An arginine stands out from a helical face rich in leucine, bringing a positive charge to an otherwise greasy stretch of the target, a DUF6415 family natural product biosynthesis protein from Streptomyces. The binder is a nanobody, numbered sequentially along its chain. All structures and binding effects here come from computation rather than measurement.

Target sequence: MANATAPETKGADRTVQVDVKSIRATTDLLLSPDPGFPGIGEEDNWETLYLLLRGLIMTLIPQVEIRMMGLPESDVPRACASACIGEAQMRLRIGLGDQQGVRIAVAQRLARSVKALLDHYENLASESHT

Starting nanobody: QVQLQESGGGLVQAGGSLRLSCAASGSTSSIFLRGWYRQAPGKEREFVAAIYSNGNTEYADSVKGRFTISRDNAKNTVYLQMNSLKPEDTAVYYCAVIALGDSILRYWGQGTQVTVSS

Co-folded model of the target and the binder:
Amino acid sequence: MANATAPETKGADRTVQVDVKSIRATTDLLLSPDPGFPGIGEEDNWETLYLLLRGLIMTLIPQVEIRMMGLPESDVPRACASACIGEAQMRLRIGLGDQQGVRIAVAQRLARSVKALLDHYENLASESHT
Amino acid sequence: QVQLQESGGGLVQAGGSLRLSCAASGSTSSIFLRGWYRQAPGKEREFVAAIYSNGNTEYADSVKGRFTISRDNAKNTVYLQMNSLKPEDTAVYYCAVIALGDSILRYWGQGTQVTVSS
């Protein structure tokens, strides 16, 4: 399925697609009781994971915002999505840190925001216009 | 499967400039992130710069204002323009991509040596 929102109005830029399945698989692994990272590497570079999660947050925020705009300002799901965006923006200011325990905790916080933004993205997709 | 080919490394005097290129081929339609990392002898690999599929960029603090990442989507190529080079920039530079398909896959290039002499 293509991007669920209407085409961009500011220019003729192409639509960025969100691959929900891949993103959920990644966040599920990271938030599991025994977090691991198949396919990204084990010796690996928590910095790369940190950049990926930040990128996903930055990609999802405008997608959720577009869907929010189709709802009244008094709408409860809209308010919840707005709060989620605010929290995600705050978490984007978190640095990665030097110690592995801190790095894991930072990645998990970012993953929680990715998961929550995805939940809002999907929850708002079908009820705002049919 | 994505294949990466890096080029543009070499020896340069301090204060000089160098441009790295990384061409991607294969199953490139799901690439979400393209970037550059570097590793100096005896040090951990560190992030240098990234460009996302939506065009947003990120830079390590140590290279901001001196390095610029850019892309040519028609050629599936990402570039790193490195200006005002310092001896501390000496490292093997690696191209990396992350693809978002049925799973998240990361691919690395073989690396290209950049040496900055004083």

At the outset, the binder's Glu58 forms a salt bridge with that arginine, target Arg54. Binder Phe32, Phe47 and Tyr52 lie along the same helix, from target Glu47 to Met58, while the CDR3 loop reaches target Ser22 and Thr26 on a neighbouring helix.

The first mutant, I98V, shortens a CDR3 isoleucine that rests against target Thr48. It is predicted to bind better and is carried forward. Valine only grazes Thr48, but binder Arg106 now leans on that threonine, so the smaller side chain may be making room for its neighbour.

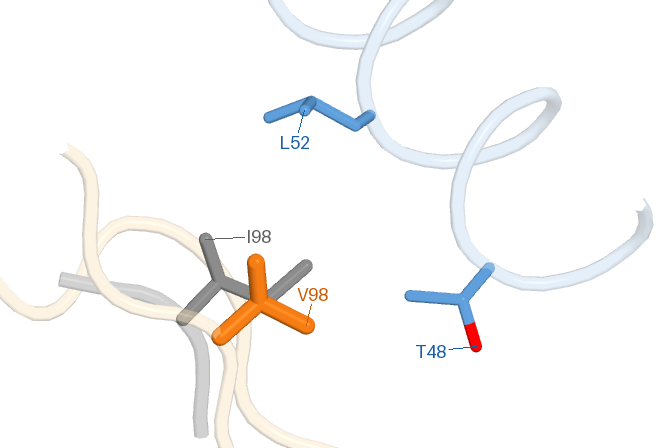
Change I98V beside target Thr48 and Leu52, with the old side chain gray, the new one orange and target residues blue. The close-ups each come from a single predicted structure, whose polar contacts are dashed; the description keeps to bonds found in a majority of the models.

N56I and L100V come together, replacing a CDR2 asparagine that brushes target Met58 and a CDR3 leucine that lies against target Leu52. The modelled interaction gets stronger, and both are kept. The binder repositions, with Ile56 against target Met58 and Val100 against target Val18 and Ile23, although binder Arg106 loses its salt bridge to target Asp44. Added nonpolar contact is a plausible cause, but neither change can be credited alone.

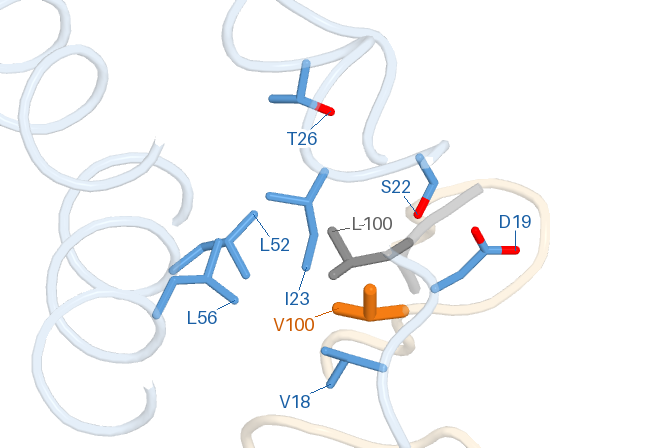
Change L100V among target Val18, Ile23 and Leu52.

V98A trims a valine in light contact with target Thr48 and Leu52. This is predicted to be tolerated, without gain, so valine stays. Alanine still skims Thr48. As the binder resettles, its Arg45 pairs with target Asp44 and its Gly101 loses a backbone hydrogen bond to target Ser22, a trade that may roughly balance.

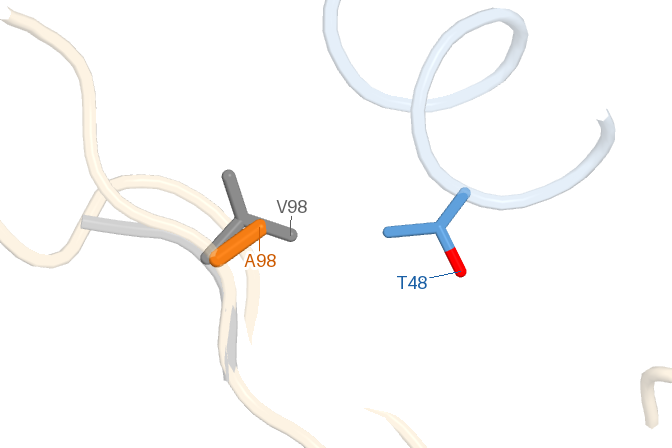
Change V98A near target Thr48.

The next mutant combines N54S and E58G. Binder Asn54 only skirts target Met58 and Thr59, whereas Glu58 touches target Leu51 and pairs with Arg54. The mutant is predicted to bind far more weakly and is set aside. No reliable complex emerges to inspect. Loss of the salt bridge is a likely cause, though the serine may contribute.

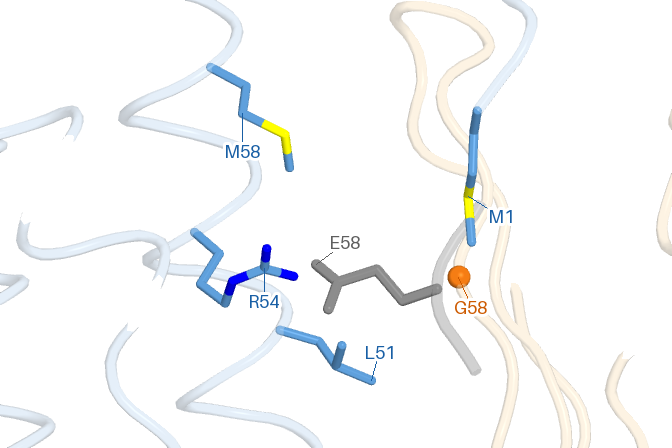
Change E58G with target Leu51, Arg54 and Met58.

E58F alters only that glutamate, the partner of target Arg54 and neighbour of Leu51. The change is predicted to be severely damaging, and glutamate remains. Phenylalanine lies against both target residues, but it cannot form a salt bridge, and binder Leu33, Phe47 and Val100 also lose contacts. Nonpolar bulk appears to be a poor substitute for the negative charge.

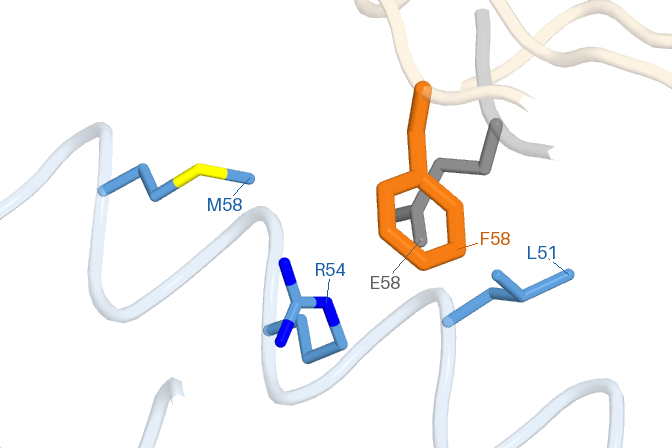
Change E58F facing target Leu51 and Arg54.

L33K and R106Y replace a CDR1 leucine touching target Leu51 and a CDR3 arginine that rests on target Thr48 and hydrogen-bonds to the backbone of Glu43. Together they are predicted to be very harmful, and neither is kept. The binder can no longer be placed with confidence. Lysine would bring charge to a greasy contact, and tyrosine would remove a positive charge from beside an acidic patch; either could be responsible.

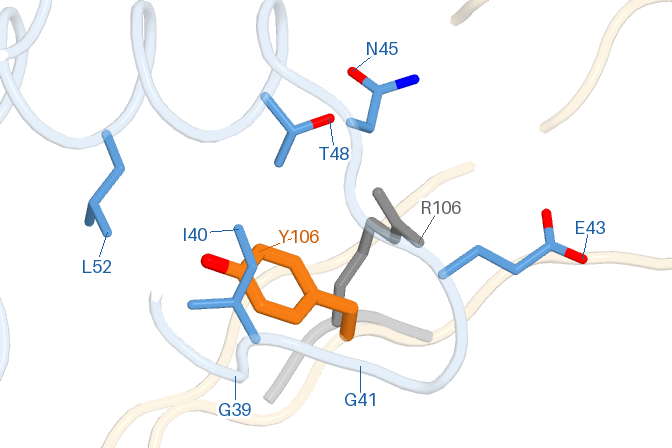
Change R106Y near target Glu43, Asn45 and Thr48.

D102P exchanges a CDR3 aspartate that sits close to the like charge of target Asp19. This mutant is predicted to bind more tightly and becomes the best design so far. Proline meets target Ala25, and the binder moves so that its Phe32 and Asn54 reach target Thr59, with Asn54 also forming a backbone hydrogen bond to target Asp13. Relief of repulsion and a stiffer loop may outweigh the contacts given up at target Val18, Ser22 and Ile23.

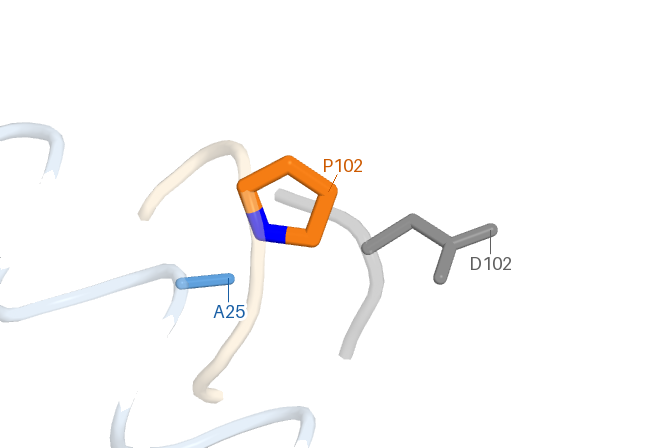
Change D102P beside target Ala25.

Y52S removes a CDR2 ring that covers target Leu51, Gly55 and Met58 and hydrogen-bonds to the Leu51 backbone. The modelled interaction gets much weaker, so tyrosine stays. No dependable binding arrangement is found. Glycine leaves a shallow hollow on a helix that an aromatic ring can fill, and serine is probably too short either to fill it or to reach the backbone.

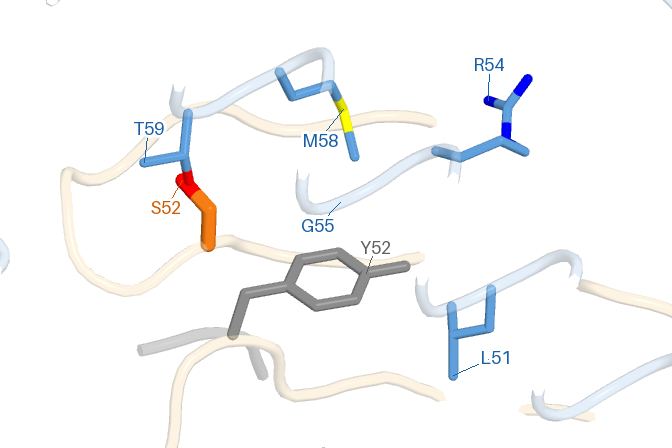
Change Y52S with target Leu51, Gly55 and Met58.

In I56H, the outgoing isoleucine nestles among target Thr9, Ala12 and Met58. The mutant is predicted to bind worse and is dropped. Histidine keeps only a glancing contact with Met58, although binder Asn54 gains a hydrogen bond to target Thr59. Like the original asparagine, this polar residue seems less suited than isoleucine to the niche between the target's N-terminal loop and its helix.

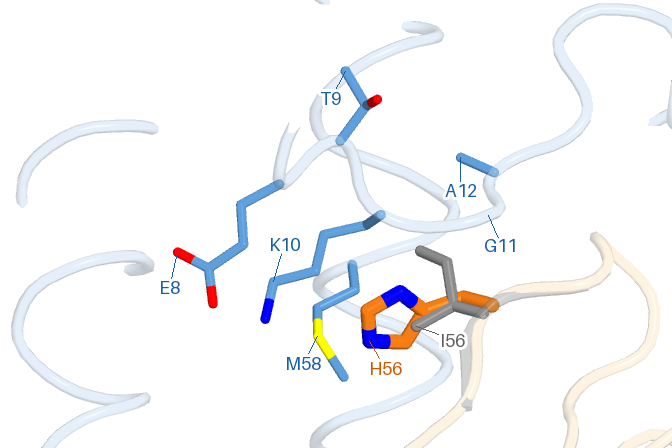
Change I56H near target Thr9, Ala12 and Met58.

N54H arrives with E58K. Binder Asn54 touches target Thr59 and shares a backbone hydrogen bond with Asp13, while Glu58 contacts target Met58 and pairs with Arg54. Predicted binding is far worse, and the pair is discarded. The complex is too uncertain to read, but lysine would set a positive charge against the arginine. That explanation agrees with the other replacements of Glu58, though the histidine's share is unknown.

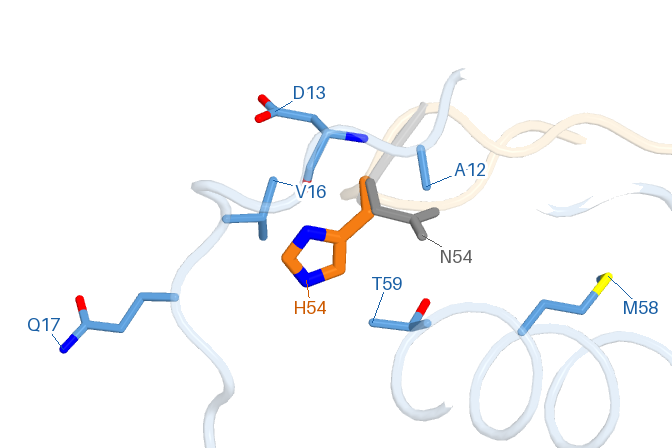
Change N54H with target Ala12, Asp13 and Thr59.

V100L restores the original leucine in place of a valine that now touches target Leu52 and Leu56. The change is predicted to be harmless but no help, and valine is retained. Leucine keeps the Leu52 contact. Binder Gly101 loses its backbone hydrogen bonds to target Ser22 and Thr26, perhaps offset by a salt bridge from binder Arg45 to target Asp44.

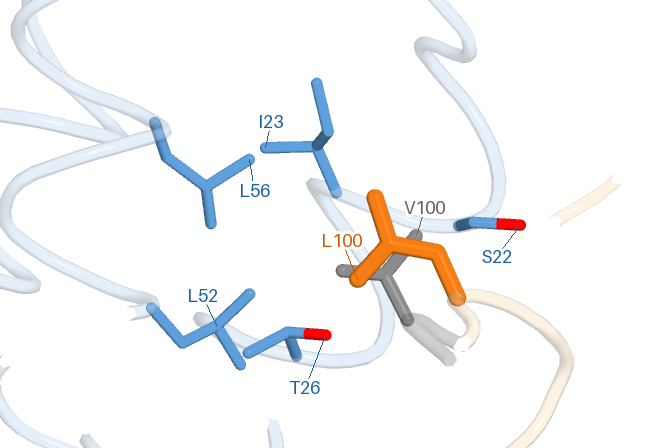
Change V100L among target Ser22, Thr26, Leu52 and Leu56.

F32P takes away a CDR1 ring spread over target Leu52, Gly55, Leu56 and Thr59. Predicted binding is about the same, and the best design so far keeps phenylalanine. Proline still reaches both leucines, while binder Asn54 gains contacts with target Ala12, Asp13 and the Met58 backbone. A compact nonpolar residue may therefore be enough here.

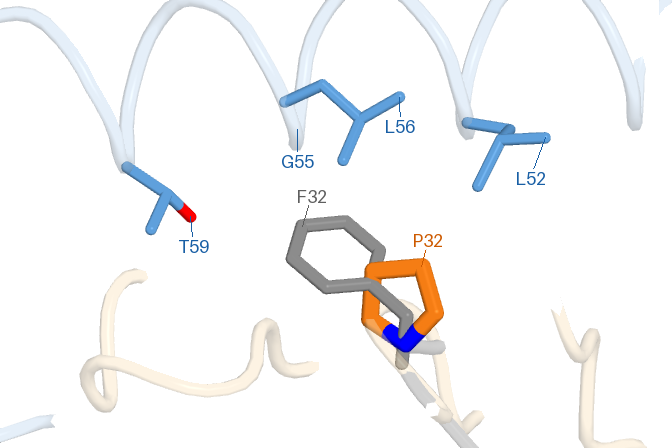
Change F32P over target Leu52, Gly55, Leu56 and Thr59.

P102L and S103A alter neighbours in CDR3, a proline resting on target Ala25 and a serine just reaching target Leu29. This mutant is predicted to bind more weakly and is not pursued. Leu102 makes only slight contact with target Ser22, Ala103 meets target Ile40, and binder Tyr37 loses its hydrogen bond to target Thr48. The loop seems to rearrange, possibly for want of the rigid proline, but the two effects cannot be separated.

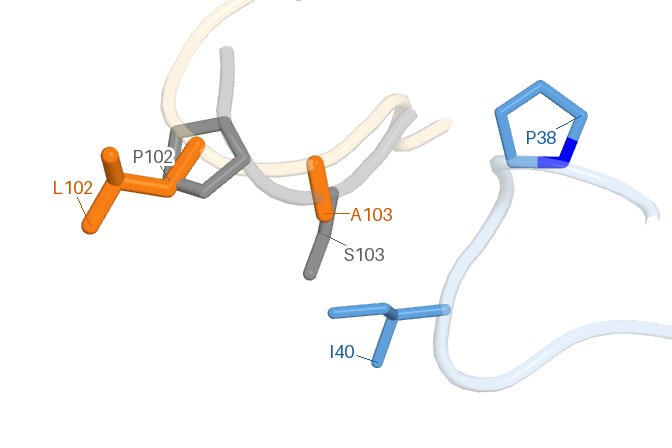
Changes P102L and S103A with target Pro38 and Ile40.

A99P replaces a CDR3 alanine with no lasting target contact. The modelled interaction is essentially unchanged, so alanine stays. Proline makes no lasting contact either, while binder Val100 parts from target Leu52 and binder Ile104 from target Thr26 and Leu30. The contacts do not explain why these losses cost so little.

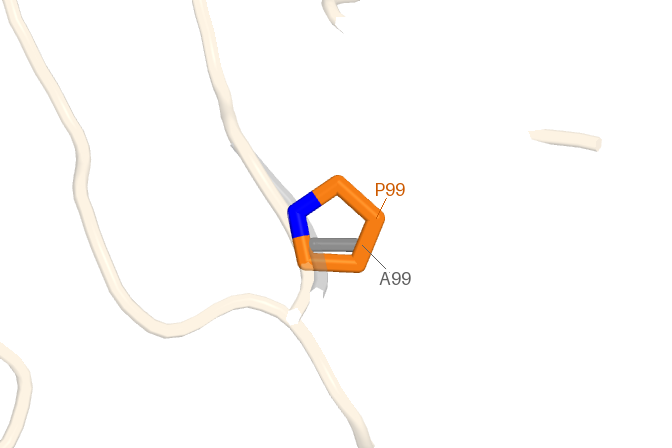
Change A99P, with no target residue close enough to be drawn.

Another mutant pairs V100L with I104W. The valine touches target Leu52 and Leu56, and the isoleucine lies among target Thr26, Leu29, Leu30 and Leu52. The combination is predicted to be advantageous and is adopted. Trp104 settles against target Leu49 and Leu52, Leu100 makes only light contacts, and binder Ile56 and Glu58 reach target Pro7. Since V100L alone made little difference in the same background, the gain probably comes from the broad tryptophan ring covering the leucines.

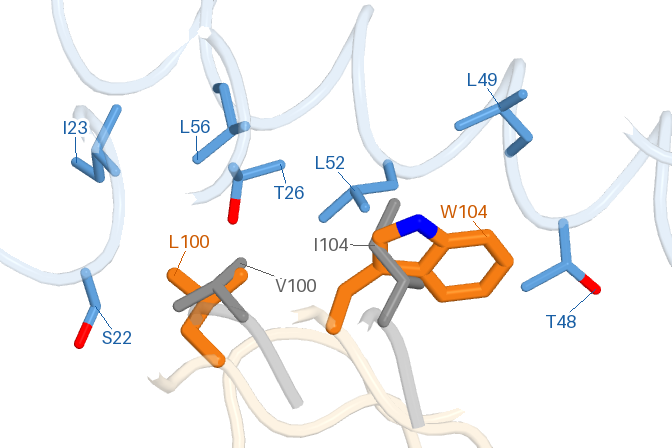
Changes I104W and V100L with target Thr26, Leu49, Leu52 and Leu56.

This last mutant is the best overall. It carries N56I, I98V, D102P and I104W, with position 100 back at leucine, and is predicted to bind far better than the starting nanobody, through a confidently modelled interface.

Final nanobody: QVQLQESGGGLVQAGGSLRLSCAASGSTSSIFLRGWYRQAPGKEREFVAAIYSNGITEYADSVKGRFTISRDNAKNTVYLQMNSLKPEDTAVYYCAVVALGPSWLRYWGQGTQVTVSS

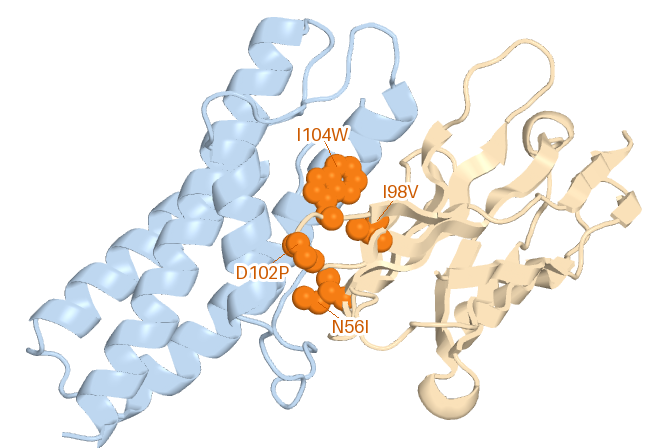
The whole final complex, with the target pale blue, the binder pale orange and side chains that differ from the start as orange spheres.

For this target, the predictions favor a binder that covers the helix from Thr48 to Met58 with nonpolar side chains and matches the charges at either end. The clearest preferences in the binder are for Glu58 opposite target Arg54 and Tyr52 over target Gly55. They also favor an aliphatic residue at binder position 56 beside target Met58, a large aromatic at 104 against target Leu49 and Leu52, and proline at 102. Binder Leu33, on target Leu51, and Arg106, which ends up paired with target Asp44, appear worth keeping, although they were only changed together. Binder positions 32, 98, 99 and 100 accept some variation among nonpolar residues. The things to avoid are losing or reversing the charge at 58, shrinking the ring at 52, putting a polar residue at 56 and, probably, placing an acidic side chain near target Asp19.